Nanobody design against a bacterial CRM domain-containing protein

The target is a bacterial CRM domain-containing protein: MTGKERAVFRKQANTLTPIFQIGKGDISDNMVEAVDAALEKRELIKLSVLETAGLSARDAAEMLSAATGSEVIQCIGRKFVLYRKREED

The starting nanobody, numbered sequentially along its chain like the target: QVQLVESGGGLVQAGGSLRLSCAASRYTGQPANVAWFRRAPGKEREFVAAIRWVLGSTYYADSVKGRFTISRDHAKNTVSLQMNSLRPEDTAVYYCAISKRARGVLEEENYDYWGQGTRVTVSA

Modelled complex:
């Protein structure tokens, strides 16, 4: 991903509302599948990490990006943004 | 181009054990799921076991639960299938497969790369 592309996604990320909340259950197999489906539908998504979570936002971002093959665009406070380009079928 | 190579197949008597191994070359990044499927003579290919590469969660077909164990080695980029208490009905060609996406871990159509297979024969 180029620096120009990243800057565009960071700008778009500022207006996103989180669609997933990571809580005391941390990251489950079901969460991974749901995030994978959301990335395929939207390409760019925001998640929040609740105070009850056993993971920091940075750790959660790194784990989910690895599990879904996505990139971390932003990690600010208790929120992070993932990007994955949709596959063509 | 991604290549998957299975090894460890062979002939074994019922009640015996074998350990299959799968190694990938030229795969960039981390796979979502790595699985074993098998095809017995005259039958369709069926799911055996899978592991989520990052989370380490495992899945087993009912017919192999308690007898087979799938494991991963991040350092060697390999996946193994330990097969214990083998039965004649376990006779098949065993295939290693990798998916790029997390969804549909049990479904062969969601697997993107396949090995050529290793033959396992369990004699009565």
């Amino acid at each position: 991903m180029t620096g120009k592309e990243r800057a565009v996604f960071r700008k778009q990320a500022n207006t996103l509302t989180p669609i997933f909340q990571i809580g005391k259950g941390d990251i489950s197999d079901n969460m991974v599948e749901a995030v994978d489906a959301a990335l395929e539908k939207r390409e760019l998504i925001k998640l929040s990490v609740l105070e009850t979570a056993g993971l920091s936002a940075r750790d959660a971002a790194e784990m989910l990006s690895a599990a879904t093959g996505s990139e971390v665009i932003q990690c600010i406070g208790r929120k992070f943004v993932l990007y994955r380009k949709r596959e063509e079928d | 181009q991604v290549q998957l190579v299975e090894s460890g197949g062979g002939l074994v008597q019922a009640g015996g054990s074998l350990r299959l191994s799968c190694a990938a070359s030229r795969y960039t990044g981390q796979p979502a799921n790595v699985a074993w499927f098998r095809r017995a003579p005259g039958k369709e290919r069926e799911f055996v076991a899978a592991i989520r590469w990052v989370l380490g969660s495992t899945y087993y077909a009912d017919s192999v639960k308690g007898r087979f164990t799938i494991s991963r080695d991040h350092a060697k980029n390999t996946v193994s299938l330990q097969m214990n208490s083998l039965r004649p009905e376990d006779t098949a060609v065993y295939y290693c497969a990798i998916s790029k996406r997390a969804r549909g871990v049990l479904e062969e159509e969601n697997y993107d790369y396949w090995g050529q297979g290793t033959r396992v024969t369990v004699s009565a």

All structures and effects on binding described here are computed predictions, and none comes from an experiment.

Problem 1. The starting nanobody is the first template, meaning the best design so far. Its CDR1 residue A32 only grazes target A67. What does the swap A32L do?

Solution. It ranks lower and is dropped. L32 reaches target T68, but binder R101 loses its packing against target R84, so the new contact may come at a cost elsewhere.

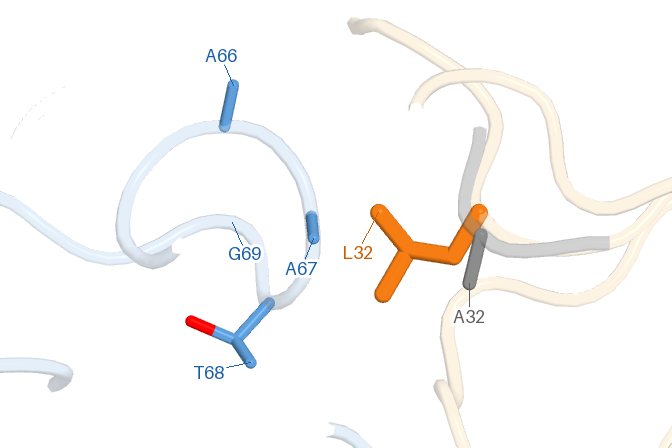
A32L beside target A66, A67, T68 and G69, with the old side chain gray, the new one orange and the target residues blue. Each close-up shows one of several predicted models, with close polar atoms joined by dashes; the discussion ignores those that don't recur across predictions.

Problem 2. In CDR2, L55 rests against target V32. In CDR3, R101 packs against target D36, R84 and E87 and forms salt bridges with E40 and E87, while R103 pairs with target D36. Both arginines lie near the positive target R84. How does L55I+R101H+R103E fare?

Solution. The calculation strongly disfavors it and finds no reliable pose, so the template stays. Removing two positive charges and adding a negative one probably suits this acidic surface poorly, though L55I may contribute.

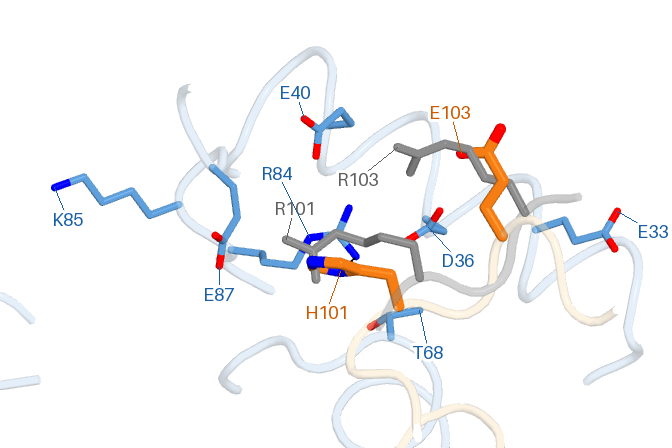
R101H and R103E with target E33, D36, E40, R84 and E87.

Problem 3. In CDR2, V54 lies against target A66 and A67, and Y59 hydrogen-bonds to target D29. G104 in CDR3 brushes target E33. What follows from V54I+Y59N+G104A?

Solution. The step is predicted to be harmless, but it brings no gain and is not kept. I54 and A104 retain the old contacts, while N59 lets go of the target. The backbone of binder A102 gains a hydrogen bond to target D36, and R101 stops packing against target E87. The Y59 bond seems dispensable, or its loss is offset.

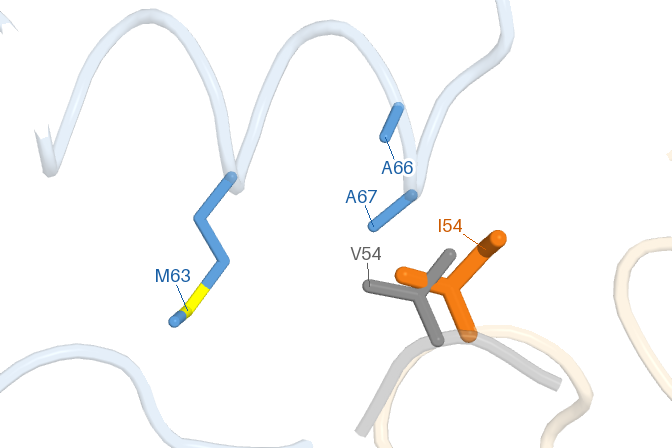
V54I with target M63, A66 and A67.

Problem 4. S57 in CDR2 hydrogen-bonds to D29, on a target helix. What is expected of S57D?

Solution. It is expected to hurt badly and is rejected. The nanobody can no longer be placed with confidence, most likely because a hydrogen bond donor becomes a carboxylate that repels D29.

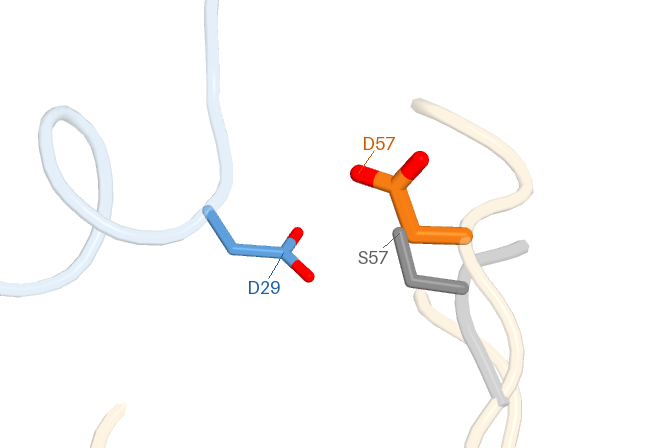
S57D with target D29.

Problem 5. P31 in CDR1 has no consistent contact with the target. Does P31L matter?

Solution. It is predicted to improve binding and enters the template. L31 makes no lasting contact either, but its neighbor Q30 now hydrogen-bonds to the backbone of target A66 and A67 and packs against G69. Binder R101 loses its packing with target E87. Removing the rigid proline may let the loop bring Q30 into position.

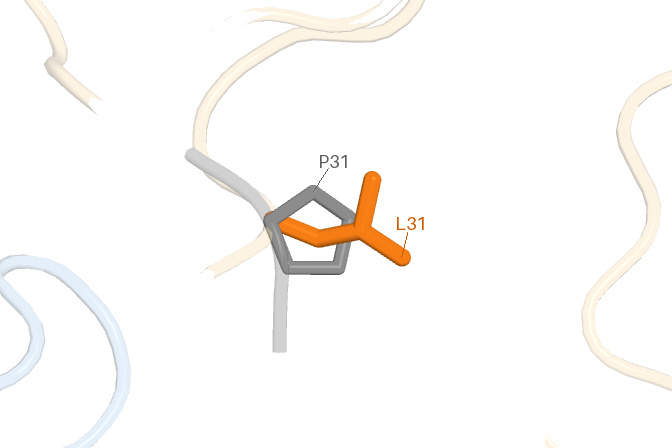
P31L, with no target residue near enough to draw.

Problem 6. Binder V54 touches target A66 and A67, while R101 lies against target D36 and R84 and pairs with E87. How does V54S+R101N compare with the template?

Solution. It ranks far lower, with no dependable pose, and is discarded. Both side chains become smaller, neutral and polar, which plausibly removes a hydrophobic contact and a salt bridge together. Their shares cannot be separated.

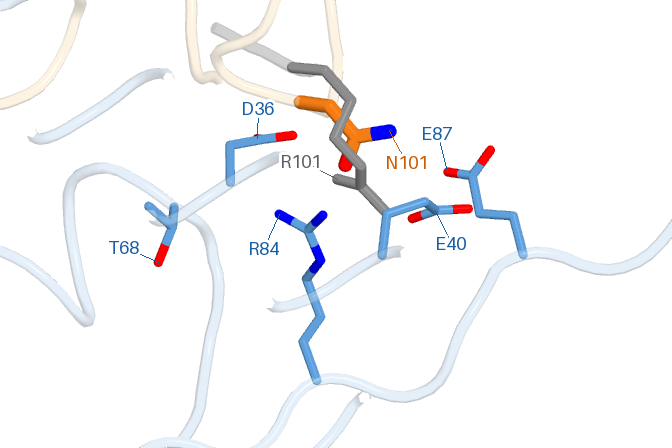
R101N with target D36, E40, T68, R84 and E87.

Problem 7. L31 in CDR1 and E107 and N110 in CDR3 all lack stable target contacts. What does L31P+E107L+N110Y do?

Solution. Binding is predicted to be impaired, so the template stands. None of the new residues engages the target, and binder Q30 loses its hold on target A66, A67 and G69. This mirrors step 5 and points to the proline, without clearing the other swaps.

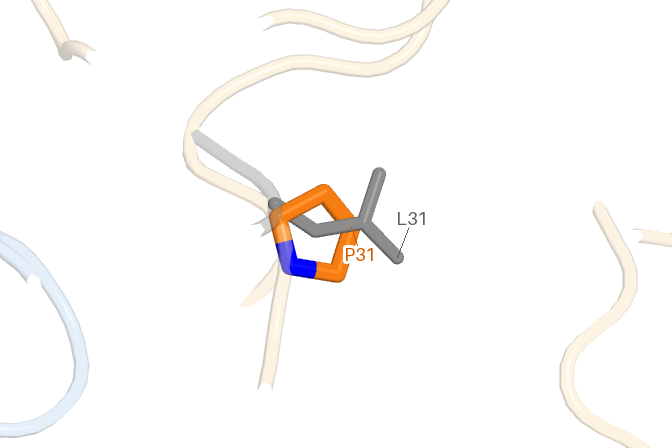
L31P, with no target residue within drawing range.

Problem 8. Binder L31, A32 and N110 make no regular contact with the target in this template. What about L31P+A32L+N110Y?

Solution. The combination is disfavored and set aside. L32 meets target T68, and binder R103 settles against target E33, D36 and A37, yet the same Q30 contacts vanish. The added packing apparently fails to make up for them.

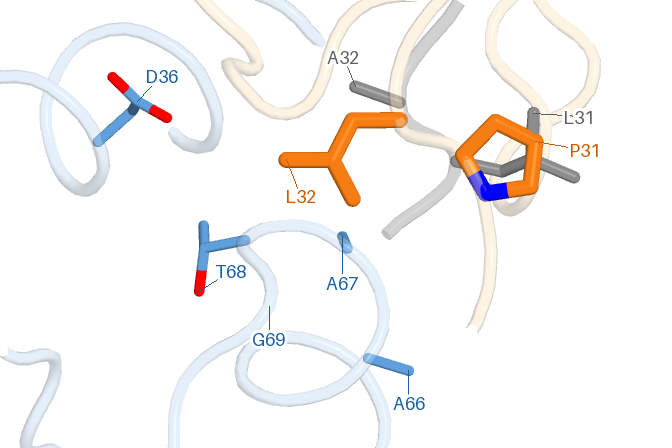
A32L and L31P with target D36 and A66 through G69.

Problem 9. Binder R103 now only skims target E33 and D36. What is the effect of R103T?

Solution. The ranking is about unchanged, and the swap is not adopted. T103 packs against target E33, and binder R101 gains a salt bridge with target E40. Position 103 does not appear to need a positive charge.

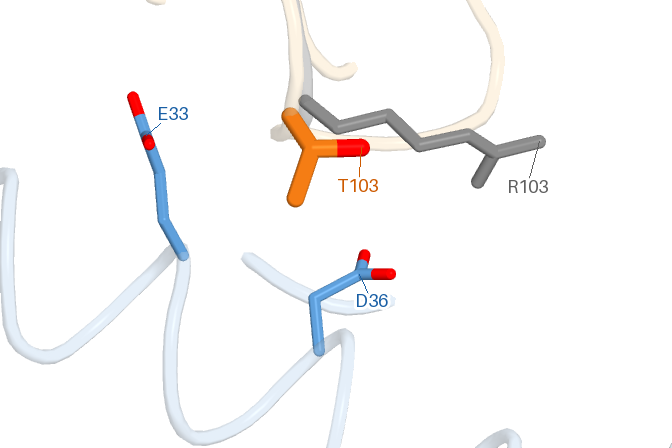
R103T with target E33 and D36.

Problem 10. Starting from the same light contact with target E33 and D36, what does binder R103G do?

Solution. Glycine is predicted to be harmful, so arginine stays. G103 still grazes both residues, while binder R101 pairs with target E40 and comes away from target R84. Since threonine is tolerated, the cause may be extra loop flexibility or the missing side chain, more than the lost charge.

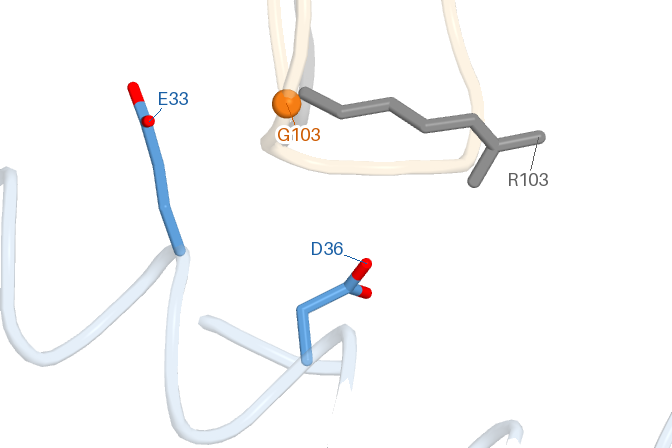
R103G with target E33 and D36.

Problem 11. Binder Q30 hydrogen-bonds to the backbone of target A66, A67 and G69 and rests against G69. R52 in CDR2 packs and forms salt bridges with target D29 and E33. How does Q30T+R52Q fare?

Solution. The pair ranks lower and is not kept. T30 still touches target G69 and Q52 touches target D29, but the hydrogen bonds and salt bridges are gone. Either loss could be responsible, despite new packing between binder A102 and target V32.

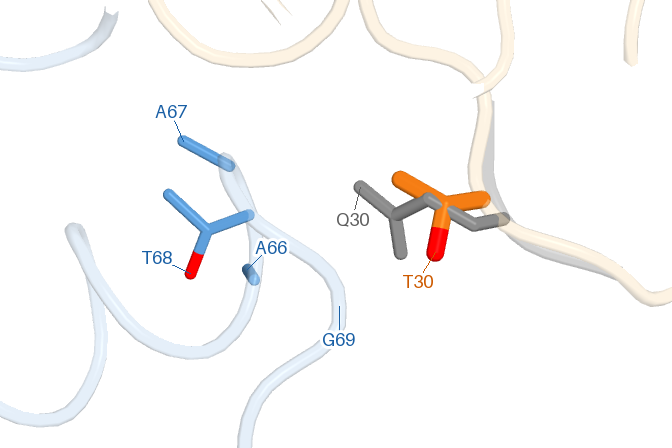
Q30T with target A66, A67, T68 and G69.

Problem 12. In CDR3, K100 forms a salt bridge with E87 in a target loop, and N110 has no settled target contact. What comes of K100R+N110Y?

Solution. The calculation favors it, and both swaps join the template. R100 keeps the salt bridge and Y110 does not engage the target, so the contacts do not explain the gain. Arginine's broader charged group may pair more readily with glutamate.

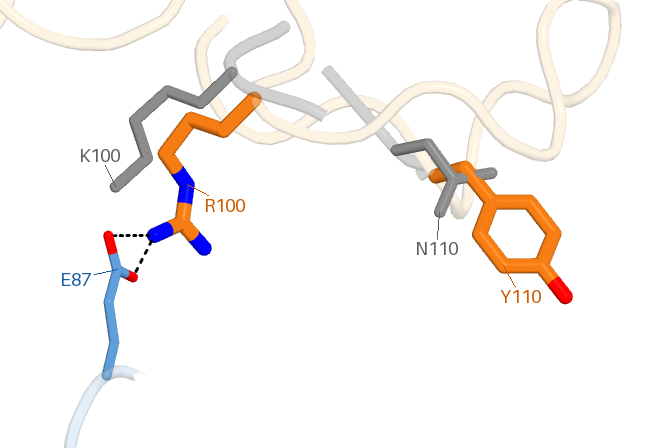
K100R and N110Y with target E87.

Problem 13. Binder A32 has no persistent target contact in the template, which now carries L31, R100 and Y110. What does A32L do here?

Solution. It comes out about level and is left out. L32 again meets target T68. Binder Q30 trades its bonds to target A66 and A67 and its G69 packing for packing against A66, while R101 gains contact with target E87 and a hydrogen bond to the backbone of target K85. Comparison with step 1 shows that a swap's predicted effect depends on the surrounding sequence.

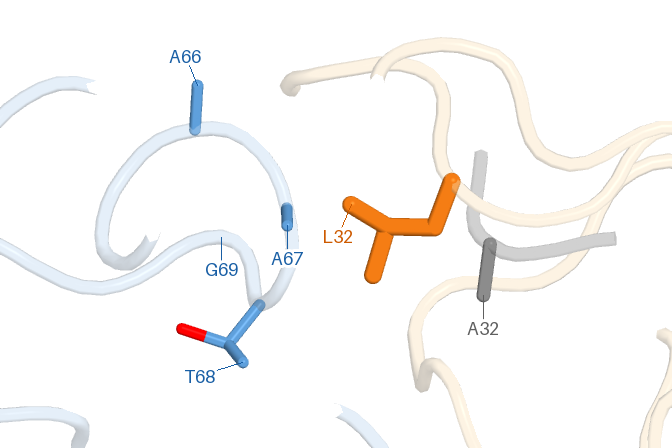
A32L with target A66 through G69.

Problem 14. Binder V54 sits against target A66 and A67, Y59 bonds to target D29, and R101 contacts target D36 and R84 and pairs with E87. What is predicted for V54L+Y59N+R101E?

Solution. Binding is predicted to be severely impaired, and the template is unchanged. No convincing pose emerges. Reversing a charge beside target D36 and E87 is the likeliest cause, as Y59N is tolerated in step 3, but leucine might also fit poorly at 54.

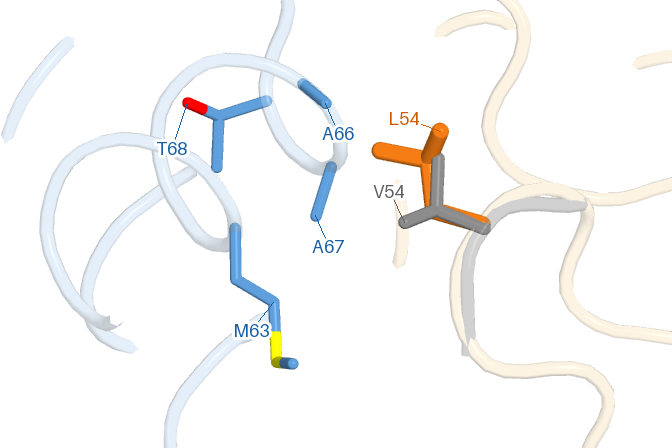
V54L, laid onto the template's pose, with target M63, A66, A67 and T68.

Problem 15. Binder R100 pairs with target E87, and R103 lightly brushes target E33. Where does R100K+R103T rank?

Solution. It ranks lower than the template and is dropped. K100 keeps the salt bridge and T103 the faint contact, leaving no visible explanation. Because R103T alone is neutral in step 9, the result hints that arginine is preferred at 100.

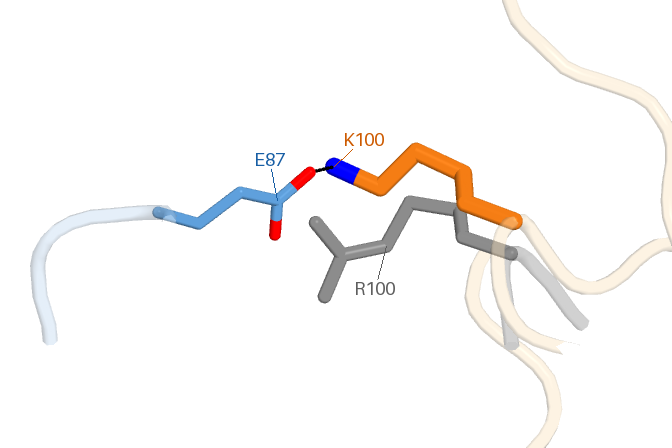
R100K with target E87.

Problem 16. A32 in CDR1 and L106 in CDR3 have no firm target contact, and binder R103 just reaches target E33. What does A32L+R103T+L106P do?

Solution. The trio is expected to help, and all three swaps are carried forward. L32 packs against target T68, T103 hydrogen-bonds to target E33 and lies against D36, and P106 makes no stable contact. Binder R101 gains a salt bridge with target D36 and packing with E40. Binder Q30 exchanges its bonds to target A66 and A67 for packing against A66, and R52 loses packing with target D29. Proline may steady CDR3 in a useful shape, but it is never tried alone, so the credit belongs to the combination.

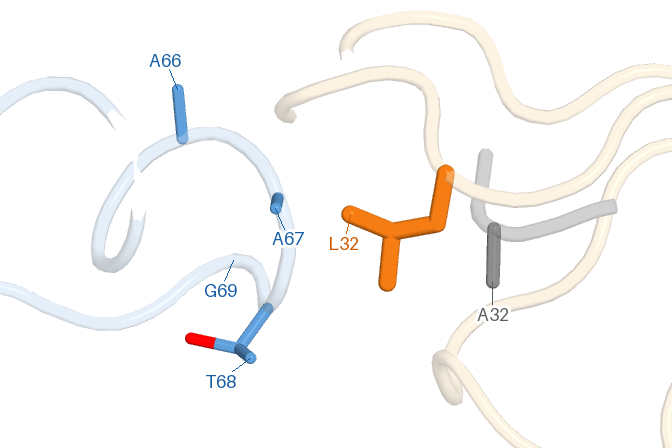
A32L with target A66, A67, T68 and G69.

Problem 17. Binder Q30 touches target A66 and G69. R101 pairs with target D36 and packs against it and E40, near R84. A102 also touches target D36 and bonds to it through its own backbone. How does Q30V+R101F+A102R fare?

Solution. It is predicted to be very harmful and is rejected, with no trustworthy pose to inspect. Phenylalanine cannot form the salt bridge, and arginine may be too bulky at 102, although none of the three swaps is isolated.

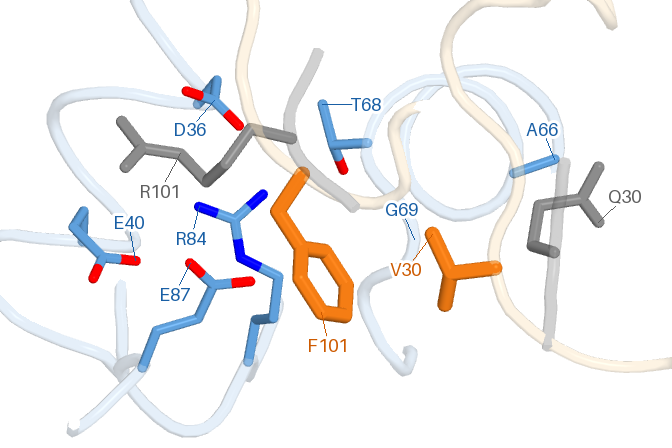
R101F and Q30V, laid onto the template's pose, with target D36, E40, A66, G69, R84 and E87.

Problem 18. Binder L31 grazes target A66, T103 bonds to target E33 and rests against D36, and V105 in CDR3 skims target E33. What follows from L31I+T103R+V105I?

Solution. The calculation disfavors it, so the template holds. I31 slips out of contact and I105 still skims E33. R103 lies along target E33, D36 and A37 and pairs with D36, while binder R101 leaves D36 and trades its packing with target E40 for a salt bridge. The two arginines may compete for one aspartate in this template.

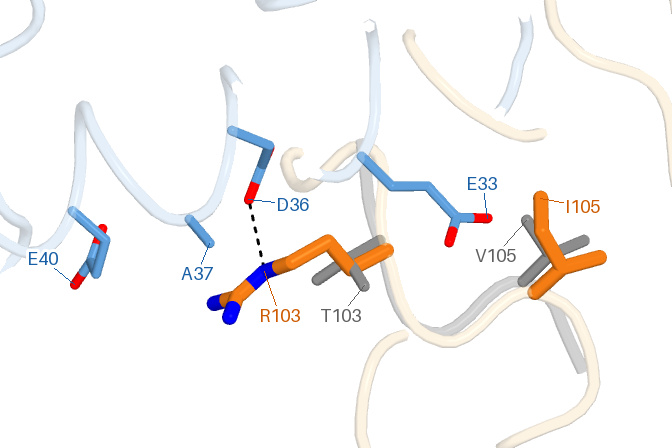
T103R and V105I with target E33, D36, A37 and E40.

Problem 19. L55 in CDR2 nestles against target D29 and V32. What does L55A do?

Solution. It ranks far lower, and leucine stays. With this swap alone, the complex is no longer predicted reliably. Alanine is probably too short to cover target V32, suggesting that this hydrophobic contact anchors CDR2.

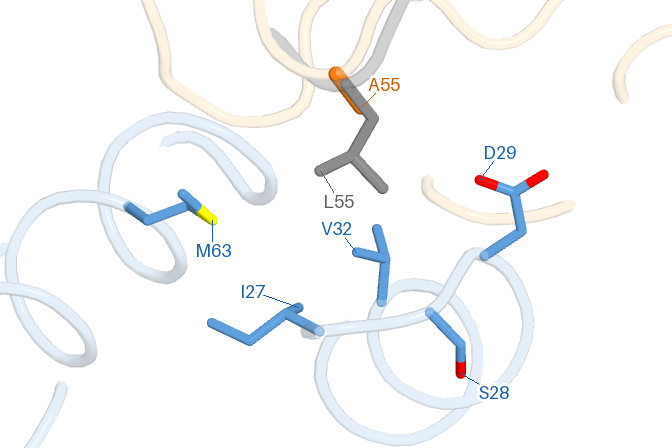
L55A, laid onto the template's pose, with target I27, S28, D29, V32 and M63.

The best design is the template from step 16, carrying P31L+A32L+K100R+R103T+L106P+N110Y. It ranks far higher than the starting nanobody, and its interface is predicted with confidence.

Its sequence: QVQLVESGGGLVQAGGSLRLSCAASRYTGQLLNVAWFRRAPGKEREFVAAIRWVLGSTYYADSVKGRFTISRDHAKNTVSLQMNSLRPEDTAVYYCAISRRATGVPEEEYYDYWGQGTRVTVSA

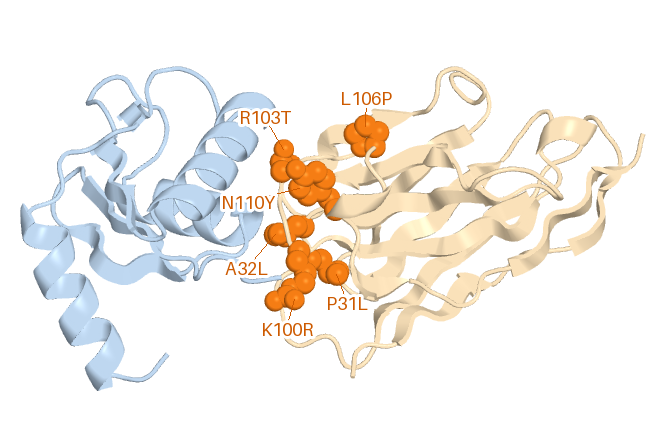
The whole final complex, with the target pale blue, the binder pale orange and the side chains that differ from the start as orange spheres.

The predictions favor a binder that meets the target's acidic helix with positive charges and hydrogen bond donors. Binder R52 pairs with target D29 and E33, S57 and the seemingly more replaceable Y59 bond to target D29, and R101 and the backbone of a small A102 hold target D36. Threonine at binder position 103 bonds to target E33, and arginine at 100 reaches target E87.

They also favor hydrophobic packing beside these polar contacts: leucine at binder position 55 against target V32, and valine or isoleucine at 54 against target A66 and A67. In CDR1, leucine is preferred over proline at 31, apparently bringing Q30 to target A66 and G69. L32 against target T68 is part of a gain only alongside T103 and P106.

The changes to avoid, according to the predictions, are an acid at binder position 57, alanine at 55 and glycine at 103. Replacing R101 also looks risky, since every design without it ranks far lower, though each carries other swaps too.